# Designing a minibinder for a Halogeometricum thiamine-binding domain protein

Our target is a thiamine-binding protein domain-containing protein from Halogeometricum borinquense.

Target sequence: MTVIARFEVIPVHDGSLSEDIAQAINALDDFDISYELTATDTVIEADDVDEVFGAVQAAHKAVEGNRVISSVEIDEQRDREQHVEDRIESVASVLGREPKGE

Starting minibinder: GEEDEEEERERLVEEVADLVVAVRRLLRELERSAPNEEEAREYRDPFRRFSRIFFALVDGGDLEAILAALRELHAEVLAALARQQ

Co-folded model of the target and the binder:
Amino acid sequence: MTVIARFEVIPVHDGSLSEDIAQAINALDDFDISYELTATDTVIEADDVDEVFGAVQAAHKAVEGNRVISSVEIDEQRDREQHVEDRIESVASVLGREPKGE
Amino acid sequence: GEEDEEEERERLVEEVADLVVAVRRLLRELERSAPNEEEAREYRDPFRRFSRIFFALVDGGDLEAILAALRELHAEVLAALARQQ
């Protein structure tokens, strides 16, 4: 069974957010998941949804500060395999590919 | 004064963060709701604009400029979603 999730963390403070976001991403490495950073969020793939929940909890808690906003979307396919490439490629085909001289 | 400027800055930080979350959610809805290839292409530009705004925020950019850009994009994405219905 395959779980795909999207995760985004927003540390709420003035100045650069990059170090806080890097700490959140580093926390994901402790879990049995694969992940890919996109321009605006992190796409996570795992076989076990418990690993996904553990990972995003750890990532959220790794960010210090008075206010942290996290968004999580979980898509679990239980009757067949799914992969990030299958989902992303399908959307890219509909939207057109960047290499087409855009 | 100085205290007024600090309070306004704090409001800017909070408002920007909340609007980033709101716009990101609407863009996801727009992407999922594209009914055909022509309309799917129409939504690519909003994603690229959001990415540039988001990178500016992550790098600690000008919050007033970021907020203005987010407000514009927010209104445009809402209008695009309304046209799909």
């Amino acid at each position: 069974m395959t779980v795909i999730a999207r995760f985004e963390v927003i540390p709420v403070h003035d100045g650069s957010l990059s170090e806080d976001i890097a700490q959140a991403i580093n926390a994901l490495d402790d879990f049995d998941i694969s992940y890919e950073l996109t321009a605006t969020d992190t796409v996570i793939e795992a076989d076990d949804v418990d690993e996904v929940f553990g990972a995003v909890q750890a990532a959220h808690k790794a960010v210090e500060g008075n206010r942290v906003i996290s968004s999580v979307e979980i898509d679990e396919q239980r009757d067949r395999e799914q992969h990030v490439e299958d989902r992303i490629e399908s959307v890219a085909s509909v939207l057109g590919r960047e290499p087409k001289g855009e | 004064g100085e205290e007024d400027e600090e309070e306004e800055r704090e409001r800017l930080v909070e408002e920007v963060a909340d609007l980033v979350v709101a716009v990101r959610r609407l863009l996801r809805e727009l992407e999922r709701s594209a009914p055909n290839e022509e309309e799917a292409r129409e939504y690519r530009d909003p994603f690229r604009r959001f990415s540039r705004i988001f990178f500016a925020l992550v790098d600690g950019g000008d919050l007033e400029a970021i907020l203005a850009a987010l407000r514009e994009l927010h209104a445009e994405v809402l209008a695009a979603l309304a046209r799909q219905q």

Every structure and every effect on binding here comes from computer prediction, not from measurement.

## The first helix beside target Arg67

We begin with aspartate in place of the binder's Glu14 and leucine in place of Glu37. The modelled interaction is about as strong as before, so we keep the starting design. Aspartate holds the salt bridge to target Arg67, though it loses glutamate's packing there, which suggests that charge matters more than length. Leu37, on the second helix, only grazes target Glu89.

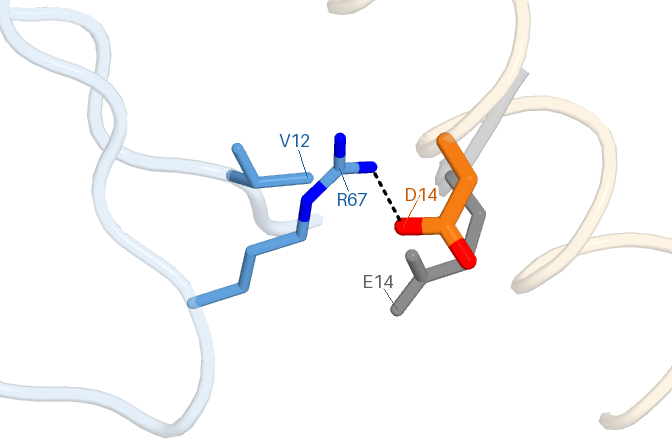
Aspartate in place of Glu14 near target Val12 and Arg67, with the old side chain gray, the new one orange and target residues blue. These views use one predicted model apiece and draw its polar contacts as dashes; the text counts only contacts that most of the models share.

## The second helix, from position 50 to 58

Now take glycine in place of Phe55 and glutamine in place of Val58. Predicted stability hardly moves, and we leave both behind. Phe55 only brushes target Ala39, so there is little to lose. Position 58 hydrogen-bonds to target Ser16 and Leu17 through its backbone, and glutamine preserves those bonds while still resting against Ile21.

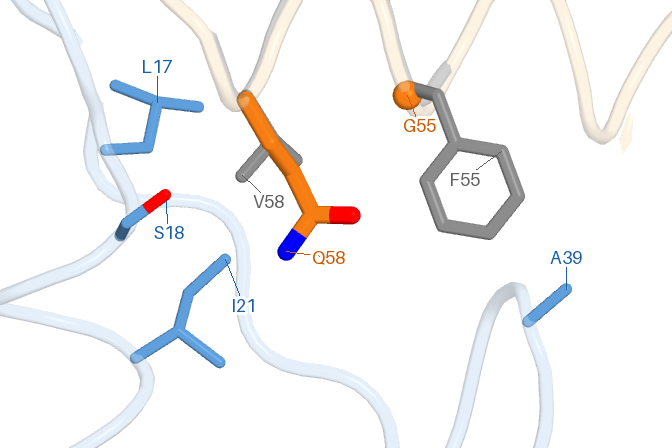
Glutamine in place of Val58 and glycine in place of Phe55, with target Leu17, Ser18, Ile21 and Ala39.

Tyrosine in place of Leu57 is predicted to stabilize the complex. Leucine packs against target Leu17, while the longer aromatic side chain reaches Ile10 as well, plausibly covering more hydrophobic surface. This mutant becomes the best design so far, and we build on it.

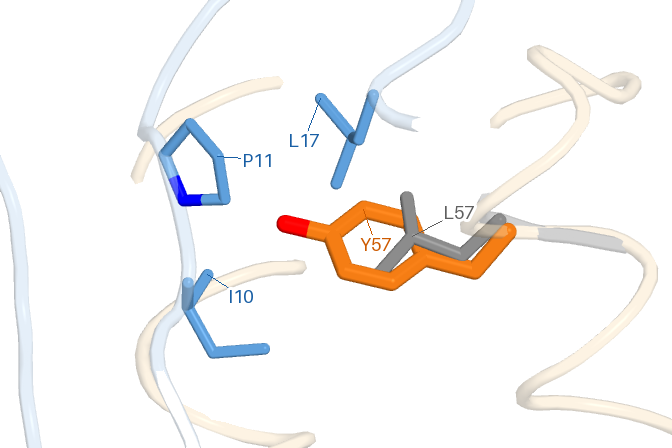
Tyrosine in place of Leu57, with target Ile10, Pro11 and Leu17.

With leucine in place of Phe50 and asparagine in place of Ser51, the modelled interaction gets much weaker. Leu50 still touches target Thr40, and Asn51 settles against Ala39. But Tyr57 loses Ile10 and hydrogen-bonds to the backbone of target Pro11, hinting at a shifted fit. We cannot tell which mutation is responsible, and we keep neither.

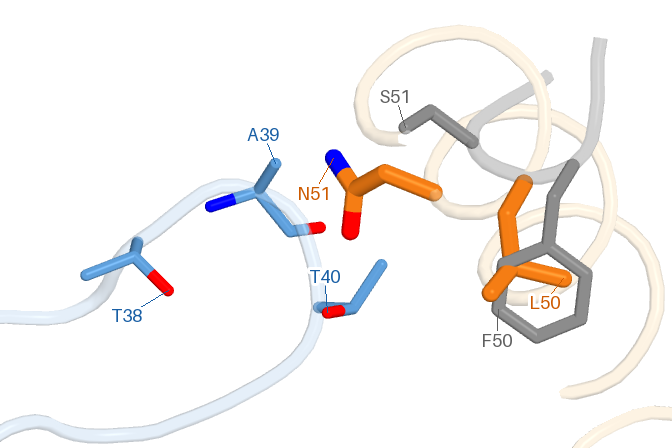
Asparagine in place of Ser51 and leucine in place of Phe50, with target Thr38, Ala39 and Thr40.

## The target's Val12 loop and nearby Ile10

On the first helix, isoleucine in place of Val13 leaves the modelled interaction essentially unchanged. Both side chains lie against target Val12, His13 and Asp14, and the extra carbon finds no new partner. Valine stays.

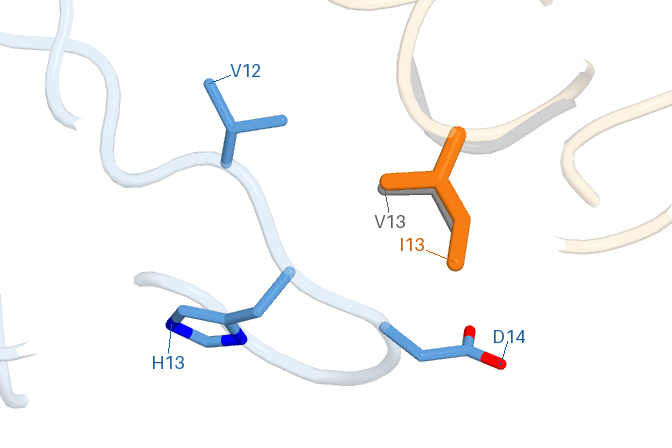
Isoleucine in place of Val13, with target Val12, His13 and Asp14.

What about phenylalanine in place of Tyr57? It is predicted to destabilize the complex. The ring still packs against target Ile10 and Leu17, so the contacts don't explain the loss. The missing hydroxyl apparently matters, although it shows no steady hydrogen bond in the best design so far. We keep tyrosine.

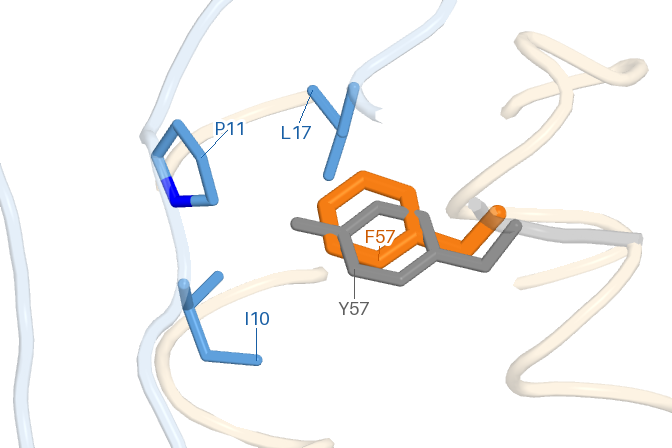
Phenylalanine in place of Tyr57, with target Ile10, Pro11 and Leu17.

Histidine in place of Ala17, on the first helix, is predicted to destabilize the complex severely. Alanine's methyl group sits against target Val12, and a bulky, polar ring probably has no room there. That remains an inference, because the mutant cannot be placed reliably on the target. Alanine stays.

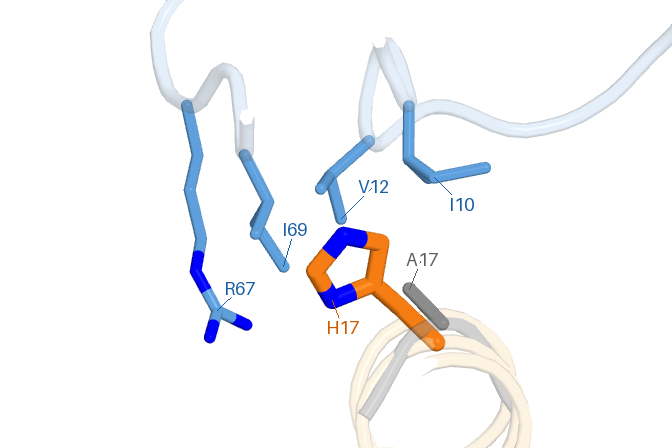
Histidine in place of Ala17, laid onto the earlier design's pose, with target Ile10, Val12, Arg67 and Ile69.

## The second helix against target Ile21 and Thr40

Isoleucine in place of Val58 makes no appreciable difference to predicted stability. It trades packing on target Ser18 for Leu17 and loses the hydrogen bond to Ser18, but keeps Ile21 and the backbone bonds to Ser16 and Leu17. As with glutamine, those shared contacts seem to be enough. We stay with valine.

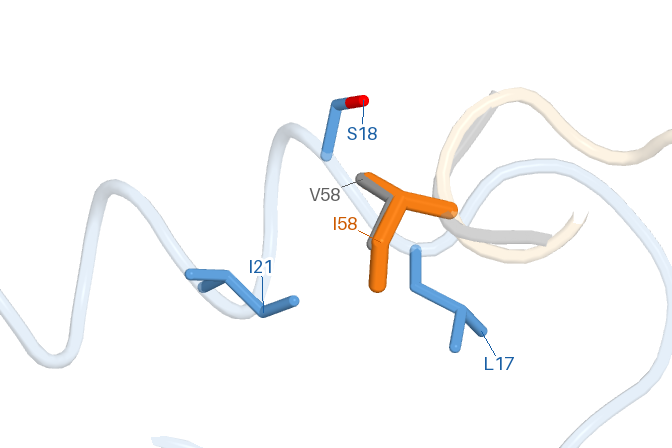
Isoleucine in place of Val58, with target Leu17, Ser18 and Ile21.

With tyrosine in place of Phe54, the modelled interaction holds about level. Phenylalanine packs against target Ile10 and Thr40, while tyrosine keeps only Thr40, and its hydroxyl finds no steady partner. Touching Ile10 from here seems dispensable. The best design so far stands.

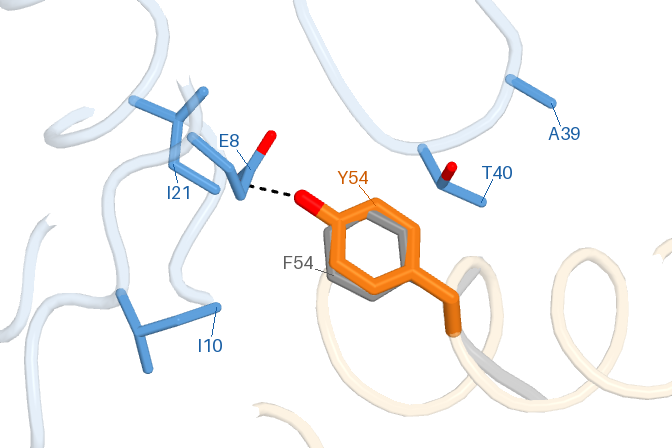
Tyrosine in place of Phe54, with target Glu8, Ile10, Ile21, Ala39 and Thr40.

## Across the target's strands

Next come valine in place of Arg24 and asparagine in place of Phe55. The modelled interaction gets weaker, and we drop the pair. Arg24, on the first helix, forms a salt bridge with target Glu8 and a hydrogen bond to the backbone of Thr40, whereas valine merely packs against Glu8. Neither residue at position 55 makes steady contact. Leaving Glu8 without its polar partner is the likelier cause, though this mutant doesn't isolate it.

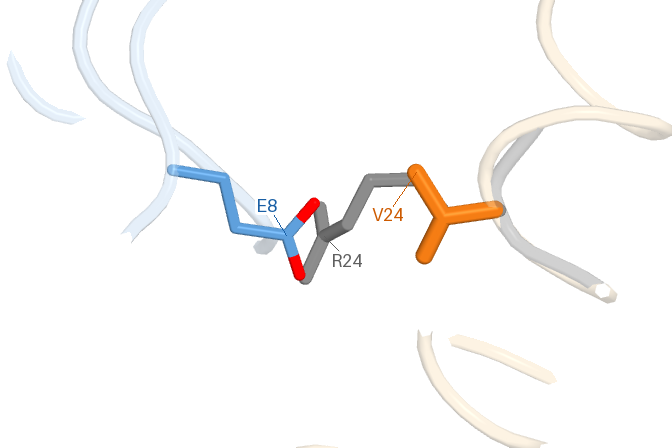
Valine in place of Arg24 beside target Glu8, with the old binder laid onto the new pose.

Farther along that helix, valine in place of Arg32 is predicted to be roughly neutral. The salt bridge to target Glu73 disappears, and nothing replaces it. Perhaps it is expendable because the binder's Arg28 also pairs with Glu73. With no gain, we retain arginine.

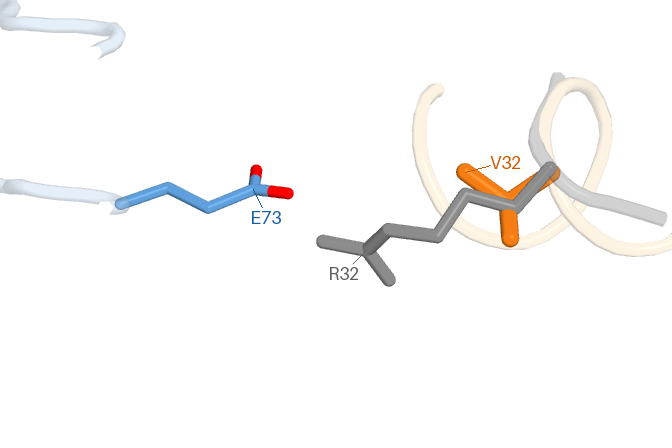
Valine in place of Arg32, with target Glu73.

When we put histidine in place of Tyr57, the modelled interaction gets far weaker. Histidine keeps target Leu17 but loses Ile10, which the binder's Val20 now touches. A smaller, more polar ring probably suits this hydrophobic patch poorly. Tyrosine remains, ahead of leucine, phenylalanine and histidine.

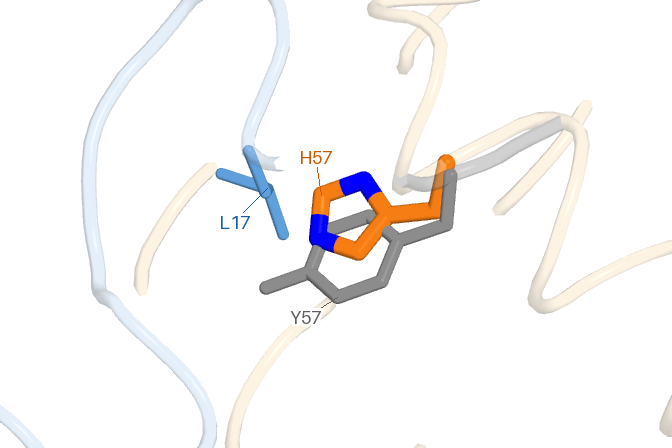
Histidine in place of Tyr57 beside target Leu17, with the old binder laid onto the new pose.

Leucine in place of Phe54 leaves predicted stability much where it is. Like tyrosine at this position, it keeps target Thr40 and gives up Ile10, so an aromatic ring appears unnecessary here. We don't carry it forward.

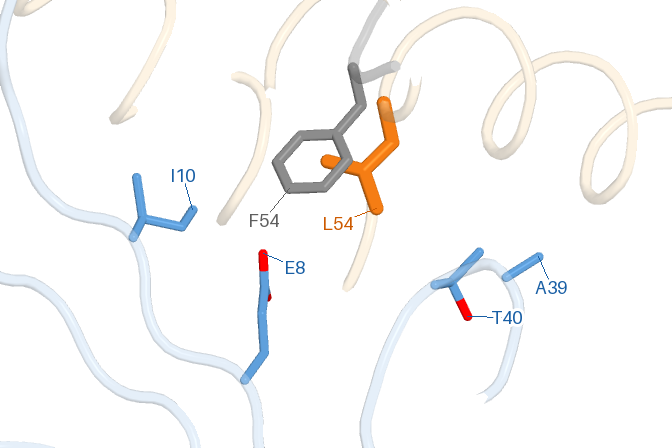
Leucine in place of Phe54, with target Glu8, Ile10, Ala39 and Thr40.

## Around target Glu8

Consider glutamine in place of Glu14 together with asparagine in place of Arg24. The modelled interaction is about equally strong, and the best design so far stays. Each salt bridge becomes a hydrogen bond to the same target residue, Gln14 with Arg67 and Asn24 with Glu8, while position 24 lets go of Thr40. So we can refine our earlier reading: a polar partner seems sufficient at these sites, even without a charge.

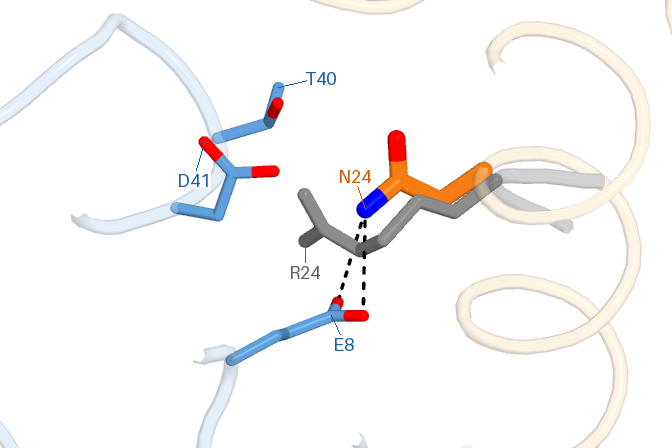
Asparagine in place of Arg24, with target Glu8, Thr40 and Asp41.

Histidine in place of Arg24, combined with tryptophan in place of Phe54, also brings no real change in predicted stability. His24 gives up the salt bridge but hydrogen-bonds to target Glu8 and Thr40 and packs against Asp41. Trp54 keeps Ile10 and Thr40, reaches Glu8 and bonds to the backbone of Ala39. A busier interface is not necessarily a stronger one, and we adopt neither mutation.

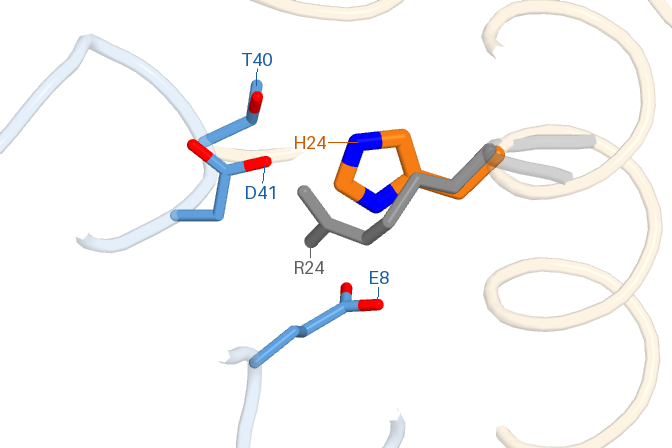
Histidine in place of Arg24, with target Glu8, Thr40 and Asp41.

Tyrosine in place of Arg44, together with lysine in place of Phe54, is predicted to stabilize the complex. Position 44 makes no steady contact before or after. Lys54 exchanges phenylalanine's packing for a salt bridge with target Glu8 and a hydrogen bond to the backbone of Thr40. Arg24 loses its own bond to that backbone but gains a salt bridge with Asp41, and the binder's Phe47 now packs against Thr40. A second positive charge plausibly suits this acidic patch, though we cannot separate the two mutations. Both are carried forward.

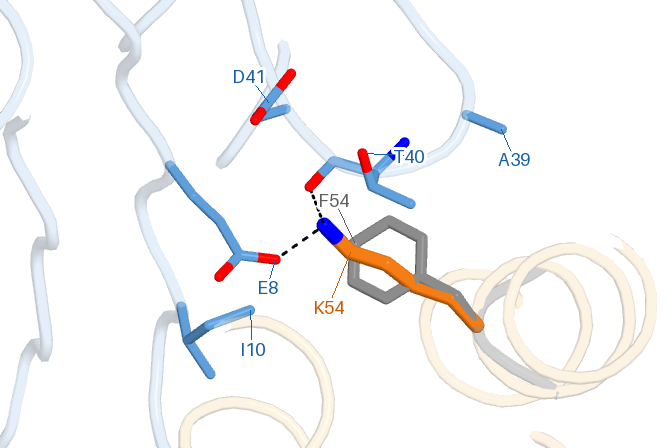
Lysine in place of Phe54, with target Glu8, Ile10, Ala39, Thr40 and Asp41 and the old binder laid onto the new pose.

## The whole interface

That mutant is our best design overall, differing from the start by Tyr44, Lys54 and Tyr57. Its modelled interaction is far stronger than the starting design's, and its interface is predicted with confidence.

Final minibinder: GEEDEEEERERLVEEVADLVVAVRRLLRELERSAPNEEEAREYYDPFRRFSRIKFAYVDGGDLEAILAALRELHAEVLAALARQQ

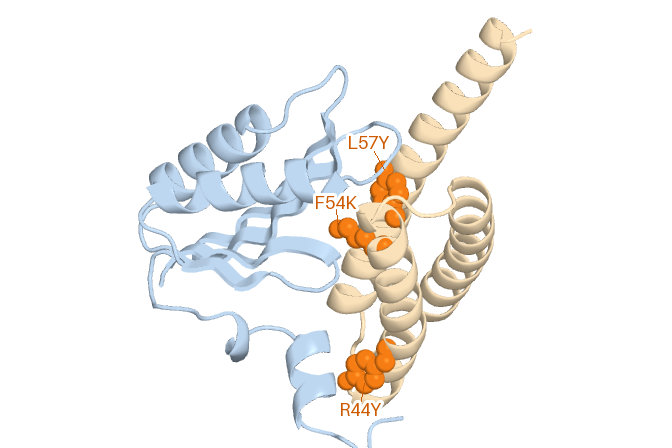
The final complex, with the target pale blue, the binder pale orange and side chains that differ from the start as orange spheres.

So what does this target want? The predictions favor tyrosine at binder position 57, covering target Ile10 and Leu17, and a small side chain such as alanine at 17, against target Val12. By the acidic Glu8 and Asp41, they favor Arg24 with Lys54, the latter tested only alongside Tyr44. They also favor keeping Phe50 and Ser51 by target Thr40.

Elsewhere the predictions allow more freedom. Position 13 takes valine or isoleucine against the Val12 loop, position 14 takes an acid or amide facing target Arg67, and position 58 accepts several side chains while its backbone bonds to target Ser16 and Leu17. Arg32 appears dispensable.

They argue against histidine at 17 or 57, removing the hydroxyl from Tyr57, pairing Leu50 with Asn51 and, less certainly, putting a side chain at 24 that cannot hydrogen-bond to target Glu8.